# An antibody Fv against a HicB-like antitoxin

The binder covers a surface of a bacterial HicB-like antitoxin that runs from its strands, across a short loop, to a helix rich in glutamates. The structures are computed rather than measured, so every effect on binding is a prediction.

Target sequence: MVYKVALFASEEGYSVQVPGLPGCCSQGATEAEALDNIADAIREYLEVAAELAEEAQAELREVEVEA

Starting Fv: VH: QVQLVQSGAEVKKPGSSVKVSCKASGGSIIILPVSWVRQAPGQGLEWMGWIDPLDGMTNYAQKFQGRVIITADESSNTAYMELNSLKSEDTAVYYCAKSDPRPYRGKYYHPGFPLDIWGQGTMVTVSS VL: DIVLTQTPLSLPVSLGDQASISCRSSQSLLRSKGYNFLHWYLQKPGQSPKLLIYKASNRASGVPDRFSGSGSGTDFTLKISRVEAEDLGVYFCSQVSYPLILTFGAGTKLELK

The two are predicted to dock like this:
């Protein structure tokens, strides 16, 4: 699955955020480092978000979304 | 480090609305969500909601659903909280607060983010 | 919603005392990755709250090492090894739960005897 991400440059390096995933971000000294880090961040974010929903007694289901 | 500066104190009549501003400096408002938290005199902290300025997604506490509108304007680097249909129990100091990922030195990929940066607060008094 | 219960609500101390503040959650805050979404804030008189401890045990930048956080799951503790005058104020715990909502404990006022 491919995610579109938002990259921000600053004097201190780069940060990356993900539209639709509030609080999901990564950082790096280089753009490449920040982009590599966001992939891991997205995976863990979604695992935690699902865990939180289950603890609130939501029942998880899967649906396919066509592009 | 990002700093948040809020608009000045307001006195309002019951039934009116208030809109409090929260301007960021030293960084972009767009980086991570902005929360609004209020504190009635002598009371504890009460979370009202957040906005993710990146895409405009909001989440409001159930108590305020239908009365609160949280917005952000990237061009002015400012977030806003509007509370409608004011009552005397809405008298409080209103804070904006947000996360800054830079002190965590790496991946900040948890939905359970802390609020590290707080504005100075805006007193809103609702009286007849 | 997850309820956070802080005890005590008021904690009178003398300077130099050790202080211990409890926060109990109605549901476990422990994530499968081994961390807890529980944070501590200090609000000094007349000031905005300030982040003290994040994810149960990590001190925020600039926070002295006399502050320590501990606990996991439902029971959390903030300790101050030697209370100083600048530590006086109200301590709040907070958590994040589904669907990304925040709640705070009622606060514990640390005050001089």
């Amino acid at each position: 699955m491919v995610y579109k991400v938002a990259l921000f440059a600053s004097e201190e390096g780069y940060s990356v955020q993900v539209p639709g995933l509030p609080g999901c971000c990564s950082q790096g000294a280089t753009e490449a480092e920040a982009l590599d880090n966001i992939a891991d961040a997205i995976r863990e974010y979604l695992e935690v978000a699902a865990e939180l929903a289950e603890e609130a007694q939501a029942e998880l289901r899967e649906v396919e979304v066509e592009a | 480090q990002v700093q948040l500066v809020q608009s000045g104190a307001e006195v309002k009549k019951p039934g009116s609305s208030v809109k409090v501003s929260c301007k960021a400096s030293g960084g972009s408002i767009i980086i991570l969500p902005v929360s609004w938290v209020r504190q009635a005199p002598g009371q504890g902290l009460e979370w009202m909601g957040w906005i993710d300025p990146l895409d405009g997604m909001t989440n409001y506490a159930q108590k305020f659903q239908g009365r609160v509108i949280i917005t952000a304007d990237e061009s002015s680097n400012t977030a806003y909280m509007e509370l409608n249909s004011l009552k005397s129990e809405d008298t409080a100091v209103y804070y904006c607060a947000k996360s800054d990922p830079r002190p965590y030195r790496g991946k900040y990929y948890h939905p359970g983010f802390p609020l590290d940066i707080w504005g100075q607060g805006t007193m809103v008094t609702v009286s007849s | 919603d997850i309820v956070l219960t802080q005890t005590p609500l008021s904690l009178p101390v003398s300077l130099g005392d050790q202080a211990s503040i409890s926060c109990r959650s109605s549901q476990s805050l422990l994530r499968s990755k081994g961390y807890n979404f529980l944070h501590w804030y200090l609000q000094k008189p007349g000031q905005s709250p300030k982040l003290l401890i994040y994810k149960a045990s990590n001190r925020a930048s600039g926070v002295p090492d006399r502050f320590s956080g501990s606990g996991s799951g439902t029971d959390f503790t903030l300790k101050i090894s030697r209370v100083e005058a600048e530590d006086l104020g109200v301590y709040f715990c907070s958590q994040v739960s589904y669907p990304l909502i925040l709640t705070f404990g009622a606060g514990t006022k640390l005050e001089l005897k």

Numbering is sequential along each chain. HC and LC mark the binder's heavy and light chains, and unmarked residues are the target's. Each candidate is compared with the baseline, the best design so far.

## The strands and adjoining loop

Does HC P33I/R102E/K107G sacrifice binding strength?

Prediction: Yes, strength drops. In the baseline, HC P33 rests on P22 and G23, HC R102 forms a salt bridge with E12, and HC K107 lies against N37. A glutamate could repel E12, but the candidate's placement is too uncertain to confirm a cause.

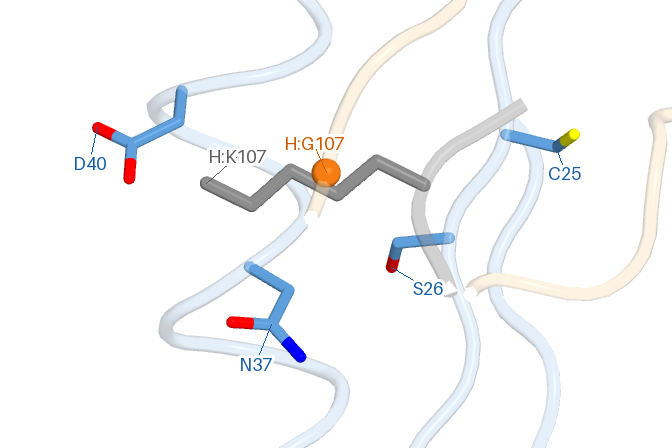
HC K107G near target C25, S26, N37 and D40, with the old side chain gray, the new one orange and the target blue. Each close-up shows one of several predicted models, with close polar atoms joined by dashes; the text goes by what most predictions agree on, which may be fewer bonds.

Briefly: HC I30M/D55A/K107G with LC F37G, and binding?

Prediction: Binding is impaired. Alanine cannot keep the hydrogen bond from HC D55 to the G20 backbone, and the glycines remove side chains that touch N37 and V48. No reliable pose emerges, so the fate of HC 30 against F8 is unknown.

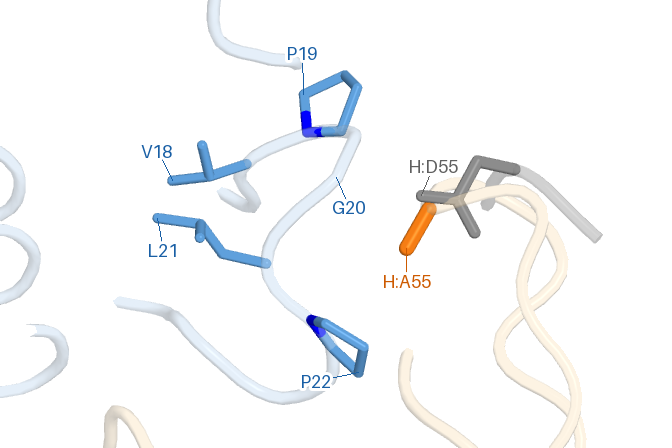
HC D55A beside target V18 through P22.

Would HC I30V/P33V be a gain or a loss for binding?

Prediction: A loss. Valine shortens the side chain against F8 and replaces the rigid proline over P22 and G23. Either could loosen the fit, though the model cannot settle where this candidate sits.

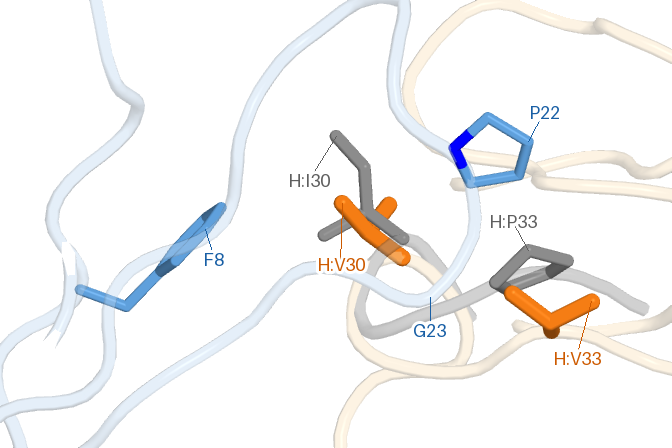
HC P33V/I30V with target F8, P22 and G23.

## Between strand edge and helix

How would binding shift with HC P101L/Y109M?

Prediction: It would probably stay about level, and the baseline stands. HC L101 keeps touching C25 and trades a backbone hydrogen bond to Q27 for packing. HC 109 leaves A41 and E44 to lie against C25 and pair with its backbone, while HC Y108 and HC H110 pick up D40 and E44. These exchanges may cancel.

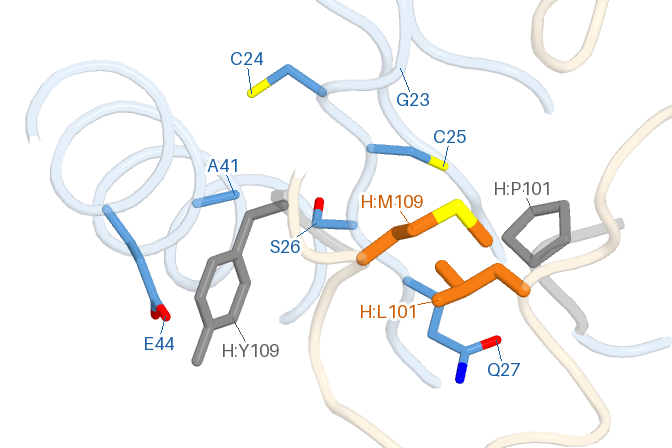
HC Y109M/P101L with target C25, Q27, A41 and E44.

Does HC I30L/Y109M with LC K33N sacrifice binding strength?

Prediction: No, strength improves, and all three mutations enter the baseline. HC L30 preserves the contacts with F8 and Q17. HC M109 again leaves the helix to pair with the C25 backbone, as HC Y108 reaches D40 and HC H110 hydrogen-bonds to E44. LC N33 gives up a salt bridge with E47 but hydrogen-bonds to E44 and touches V48. The added bonds around E44 may help, though no mutation is tested alone.

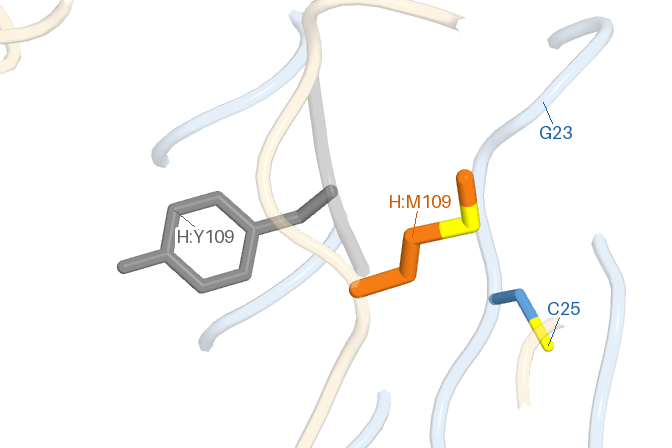
HC Y109M near target G23 and C25, with the old binder laid onto the new pose.

Briefly: HC P101L with LC S32V, and binding?

Prediction: Binding improves, and both are carried forward. HC L101 extends its packing from C25 to Q27. LC V32 loses serine's side-chain hydrogen bond to E51, keeps the backbone one, and nestles against E47, V48 and E51. Glutamates have nonpolar stems, which may explain how valine suits an acidic helix.

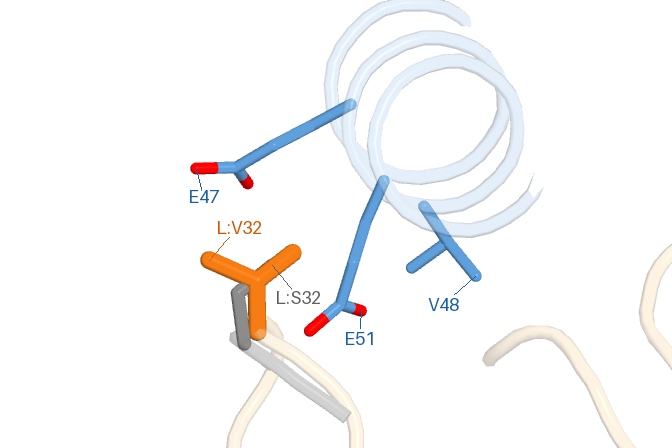
LC S32V with target E47, V48 and E51.

Would HC P103S with LC Y98E be a gain or a loss?

Prediction: A large loss. HC 103 has no lasting target contact either way. LC Y98 covers Y45, A49 and L52, whereas glutamate reaches only L52, and contacts with G23, E44 and V48 disappear elsewhere. Replacing a ring with a charge on this hydrophobic patch is a plausible cause.

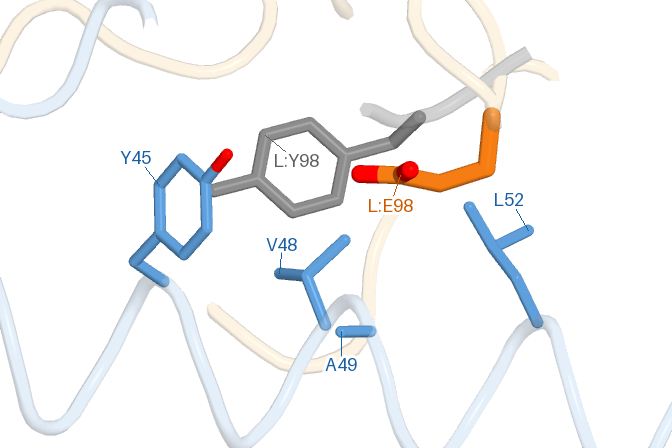
LC Y98E with target Y45, V48, A49 and L52.

## Around Q27 and E44

How would binding shift with HC S99A/R102S/R105S and LC L102T?

Prediction: It would probably strengthen, and all four join the baseline. HC R102 by now only grazes E12, and its replacement makes a backbone hydrogen bond to Q27. HC 105 still just brushes Q27, HC 99 and LC 102 make no steady contact, and HC P111 leaves Y45. Shedding two bulky arginines may let the loop settle, but the contacts explain little.

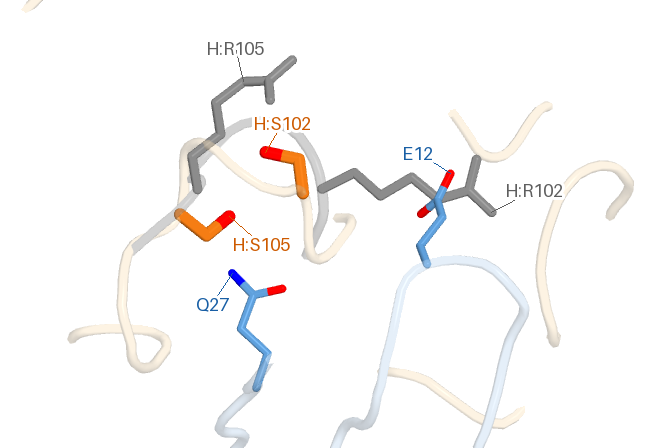
HC R102S/R105S with target E12 and Q27.

Does LC V32L/N33L sacrifice binding strength?

Prediction: Yes, strength is sacrificed. LC L32 holds on to E51 but loses E47 and V48. LC L33 still touches E44 but cannot hydrogen-bond through its side chain, and it also loses V48. Fit appears to matter more here than added hydrophobicity.

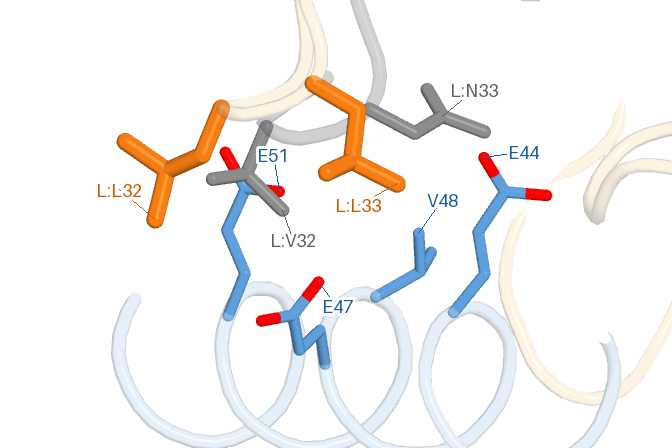
LC V32L/N33L with target E44, E47, V48 and E51.

Briefly: HC S102D with LC Y35T, and binding?

Prediction: Binding is severely impaired. HC 102 loses its backbone hydrogen bond to Q27, and LC 35 its faint contact with E44. New packing appears on C25 and Y45. Aspartate may be unwelcome on this acidic target, but these modest changes do not explain so large a drop.

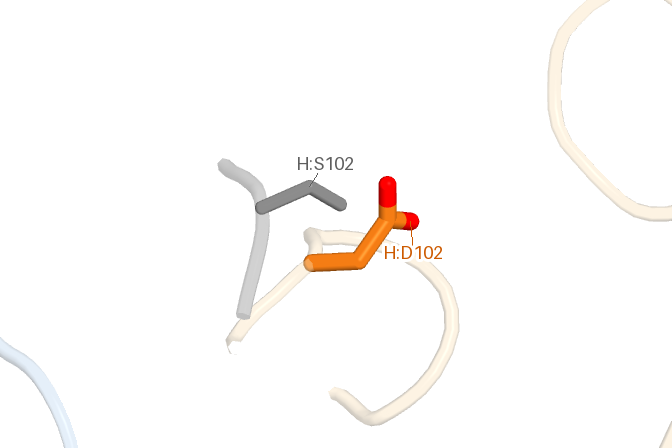
HC S102D, with no target residue close enough to be drawn.

Would HC L32F/L101F/Y108P be a gain or a loss?

Prediction: A heavy loss. Both phenylalanines keep the leucines' contacts, and HC F101 adds a backbone bond to Q27. HC Y108 spans S26, D40, A41 and E44, hydrogen-bonding to the last, while proline keeps none of this. HC G106 and HC K107 also lose their bonds to Q27, suggesting that proline distorts the loop.

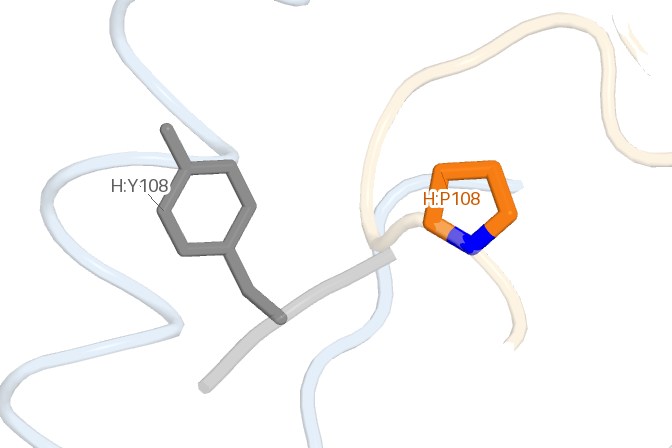
HC Y108P, with the old binder laid onto the new pose and no target residue close enough to be drawn.

## Across both faces of the site

How would binding shift with HC L54T/H110F and LC R31F/S97Y?

Prediction: It would likely weaken sharply. Threonine shrinks the leucine covering A6, F8, Q17 and P19. The phenylalanines cannot reproduce the HC H110 hydrogen bond to E44 or the LC R31 salt bridge with E55, and tyrosine adds bulk where LC S97 skims L52. Without a dependable pose, these remain possible causes.

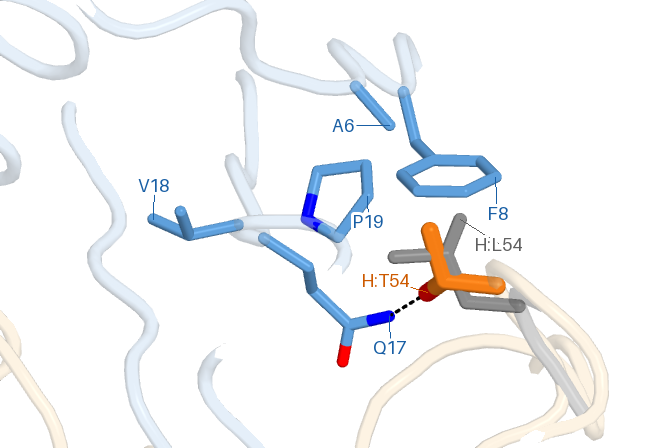
HC L54T with target A6, F8, Q17 and P19.

Does HC L30T/P33I/Y108L with LC L100A sacrifice binding strength?

Prediction: Yes, a great deal. The mutations alter the packing on F8, two contacts with P22, and the tyrosine that bridges strand and helix. Leucine lacks a hydroxyl to offer E44. The candidate's position is unresolved, so the cost cannot be apportioned.

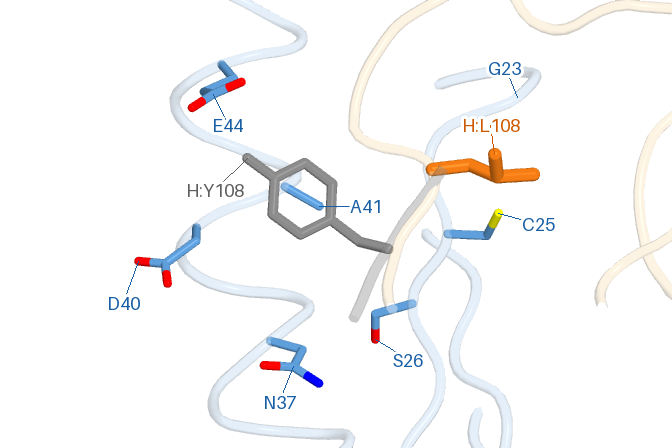
HC Y108L with target S26, D40, A41 and E44.

Briefly: HC L30M/F113M with LC Y35E, and binding?

Prediction: Binding is greatly impaired. HC M30 retains F8 and Q17, but HC M113 loses the ring's contact with G23, and HC S102 its bond to Q27. LC 35 no longer brushes E44. Lost packing and an added negative charge near the acidic helix may both contribute.

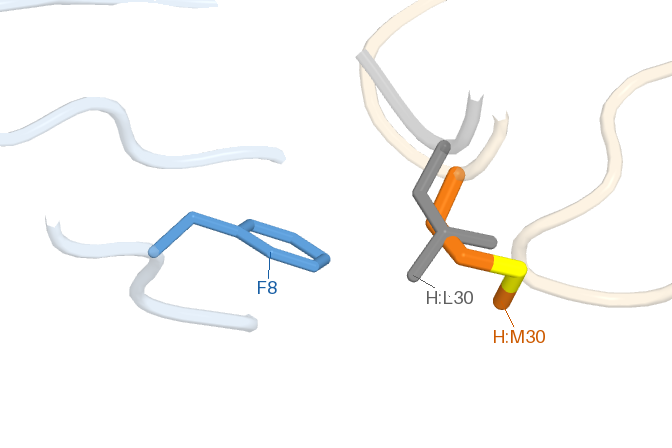
HC L30M beside target F8.

Would HC S102R/Y108N with LC N33Q/L100N be a gain or a loss?

Prediction: A large loss. Arginine returns beside Q27, the broad HC Y108 ring goes, the LC 33 amide that bonds to E44 gets a longer stem, and a polar group replaces the leucine on P22. The model finds no convincing pose to show which matters most.

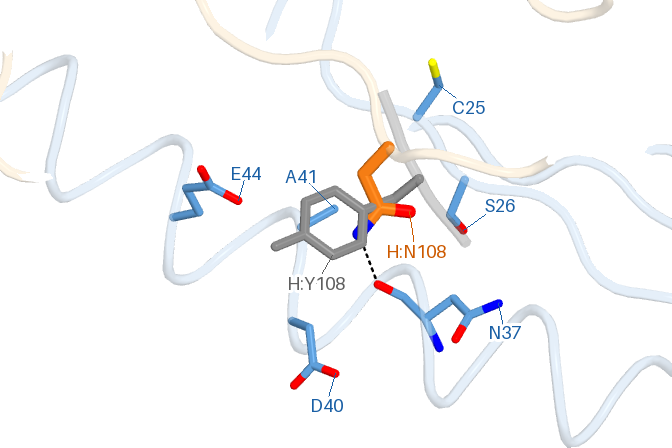
HC Y108N with target S26, D40, A41 and E44.

How would binding shift with HC P103S/G106P and LC V32S?

Prediction: It would likely weaken greatly. LC S32 regains its side-chain bond to E51 but forfeits valine's packing on the helix. HC P106 keeps the backbone bond to Q27, yet HC S102 loses its own and HC 103 drifts away. HC P33 and HC D52 also release P22, hinting that relocating a proline disturbs the wider fit.

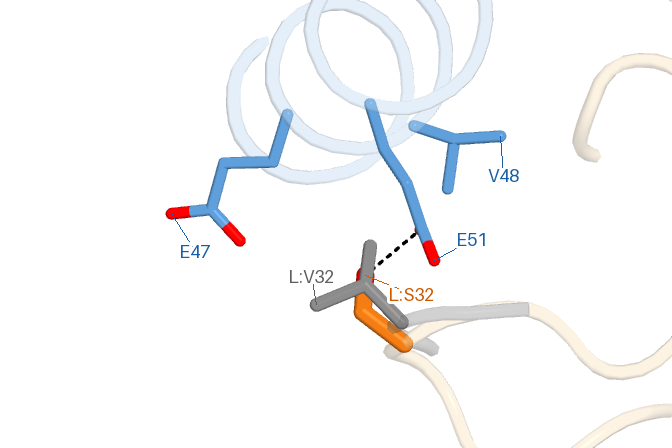
LC V32S with target E47, V48 and E51.

## What the target wants

The best design carries HC I30L/S99A/P101L/R102S/R105S/Y109M and LC S32V/K33N/L102T. It is predicted to bind far better than the start, with moderate confidence in its interface.

Final Fv: VH: QVQLVQSGAEVKKPGSSVKVSCKASGGSILILPVSWVRQAPGQGLEWMGWIDPLDGMTNYAQKFQGRVIITADESSNTAYMELNSLKSEDTAVYYCAKADLSPYSGKYMHPGFPLDIWGQGTMVTVSS VL: DIVLTQTPLSLPVSLGDQASISCRSSQSLLRVNGYNFLHWYLQKPGQSPKLLIYKASNRASGVPDRFSGSGSGTDFTLKISRVEAEDLGVYFCSQVSYPLITTFGAGTKLELK

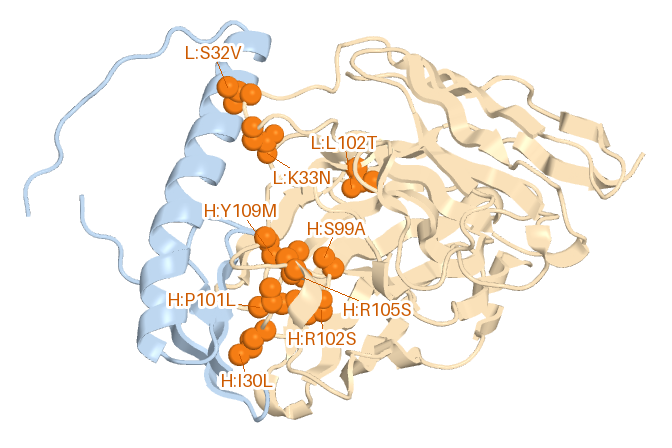
The final complex, target pale blue and binder pale orange, with changed side chains as orange spheres.

Because mutations came in groups, preferences at single positions are inferences. On the strands and loop, the predictions favor leucines at HC 30 and HC 54 against F8, proline at HC 33 over P22, and phenylalanine at HC 113 on G23. Along C25 and Q27, they favor leucine at HC 101 and backbone hydrogen bonds from HC S102, HC G106, HC K107 and HC M109.

On the helix, they favor hydrogen-bonding partners for E44 at HC Y108, HC H110 and LC N33. Compact LC V32 suits the patch around V48, aromatic LC Y98 covers Y45, A49 and L52, and LC R31 supplies a positive charge for E55.

The predictions argue against adding acidic side chains, moving prolines within HC CDR3, removing the rings at HC 108 or LC 98, and lengthening the side chains at LC 32 and LC 33.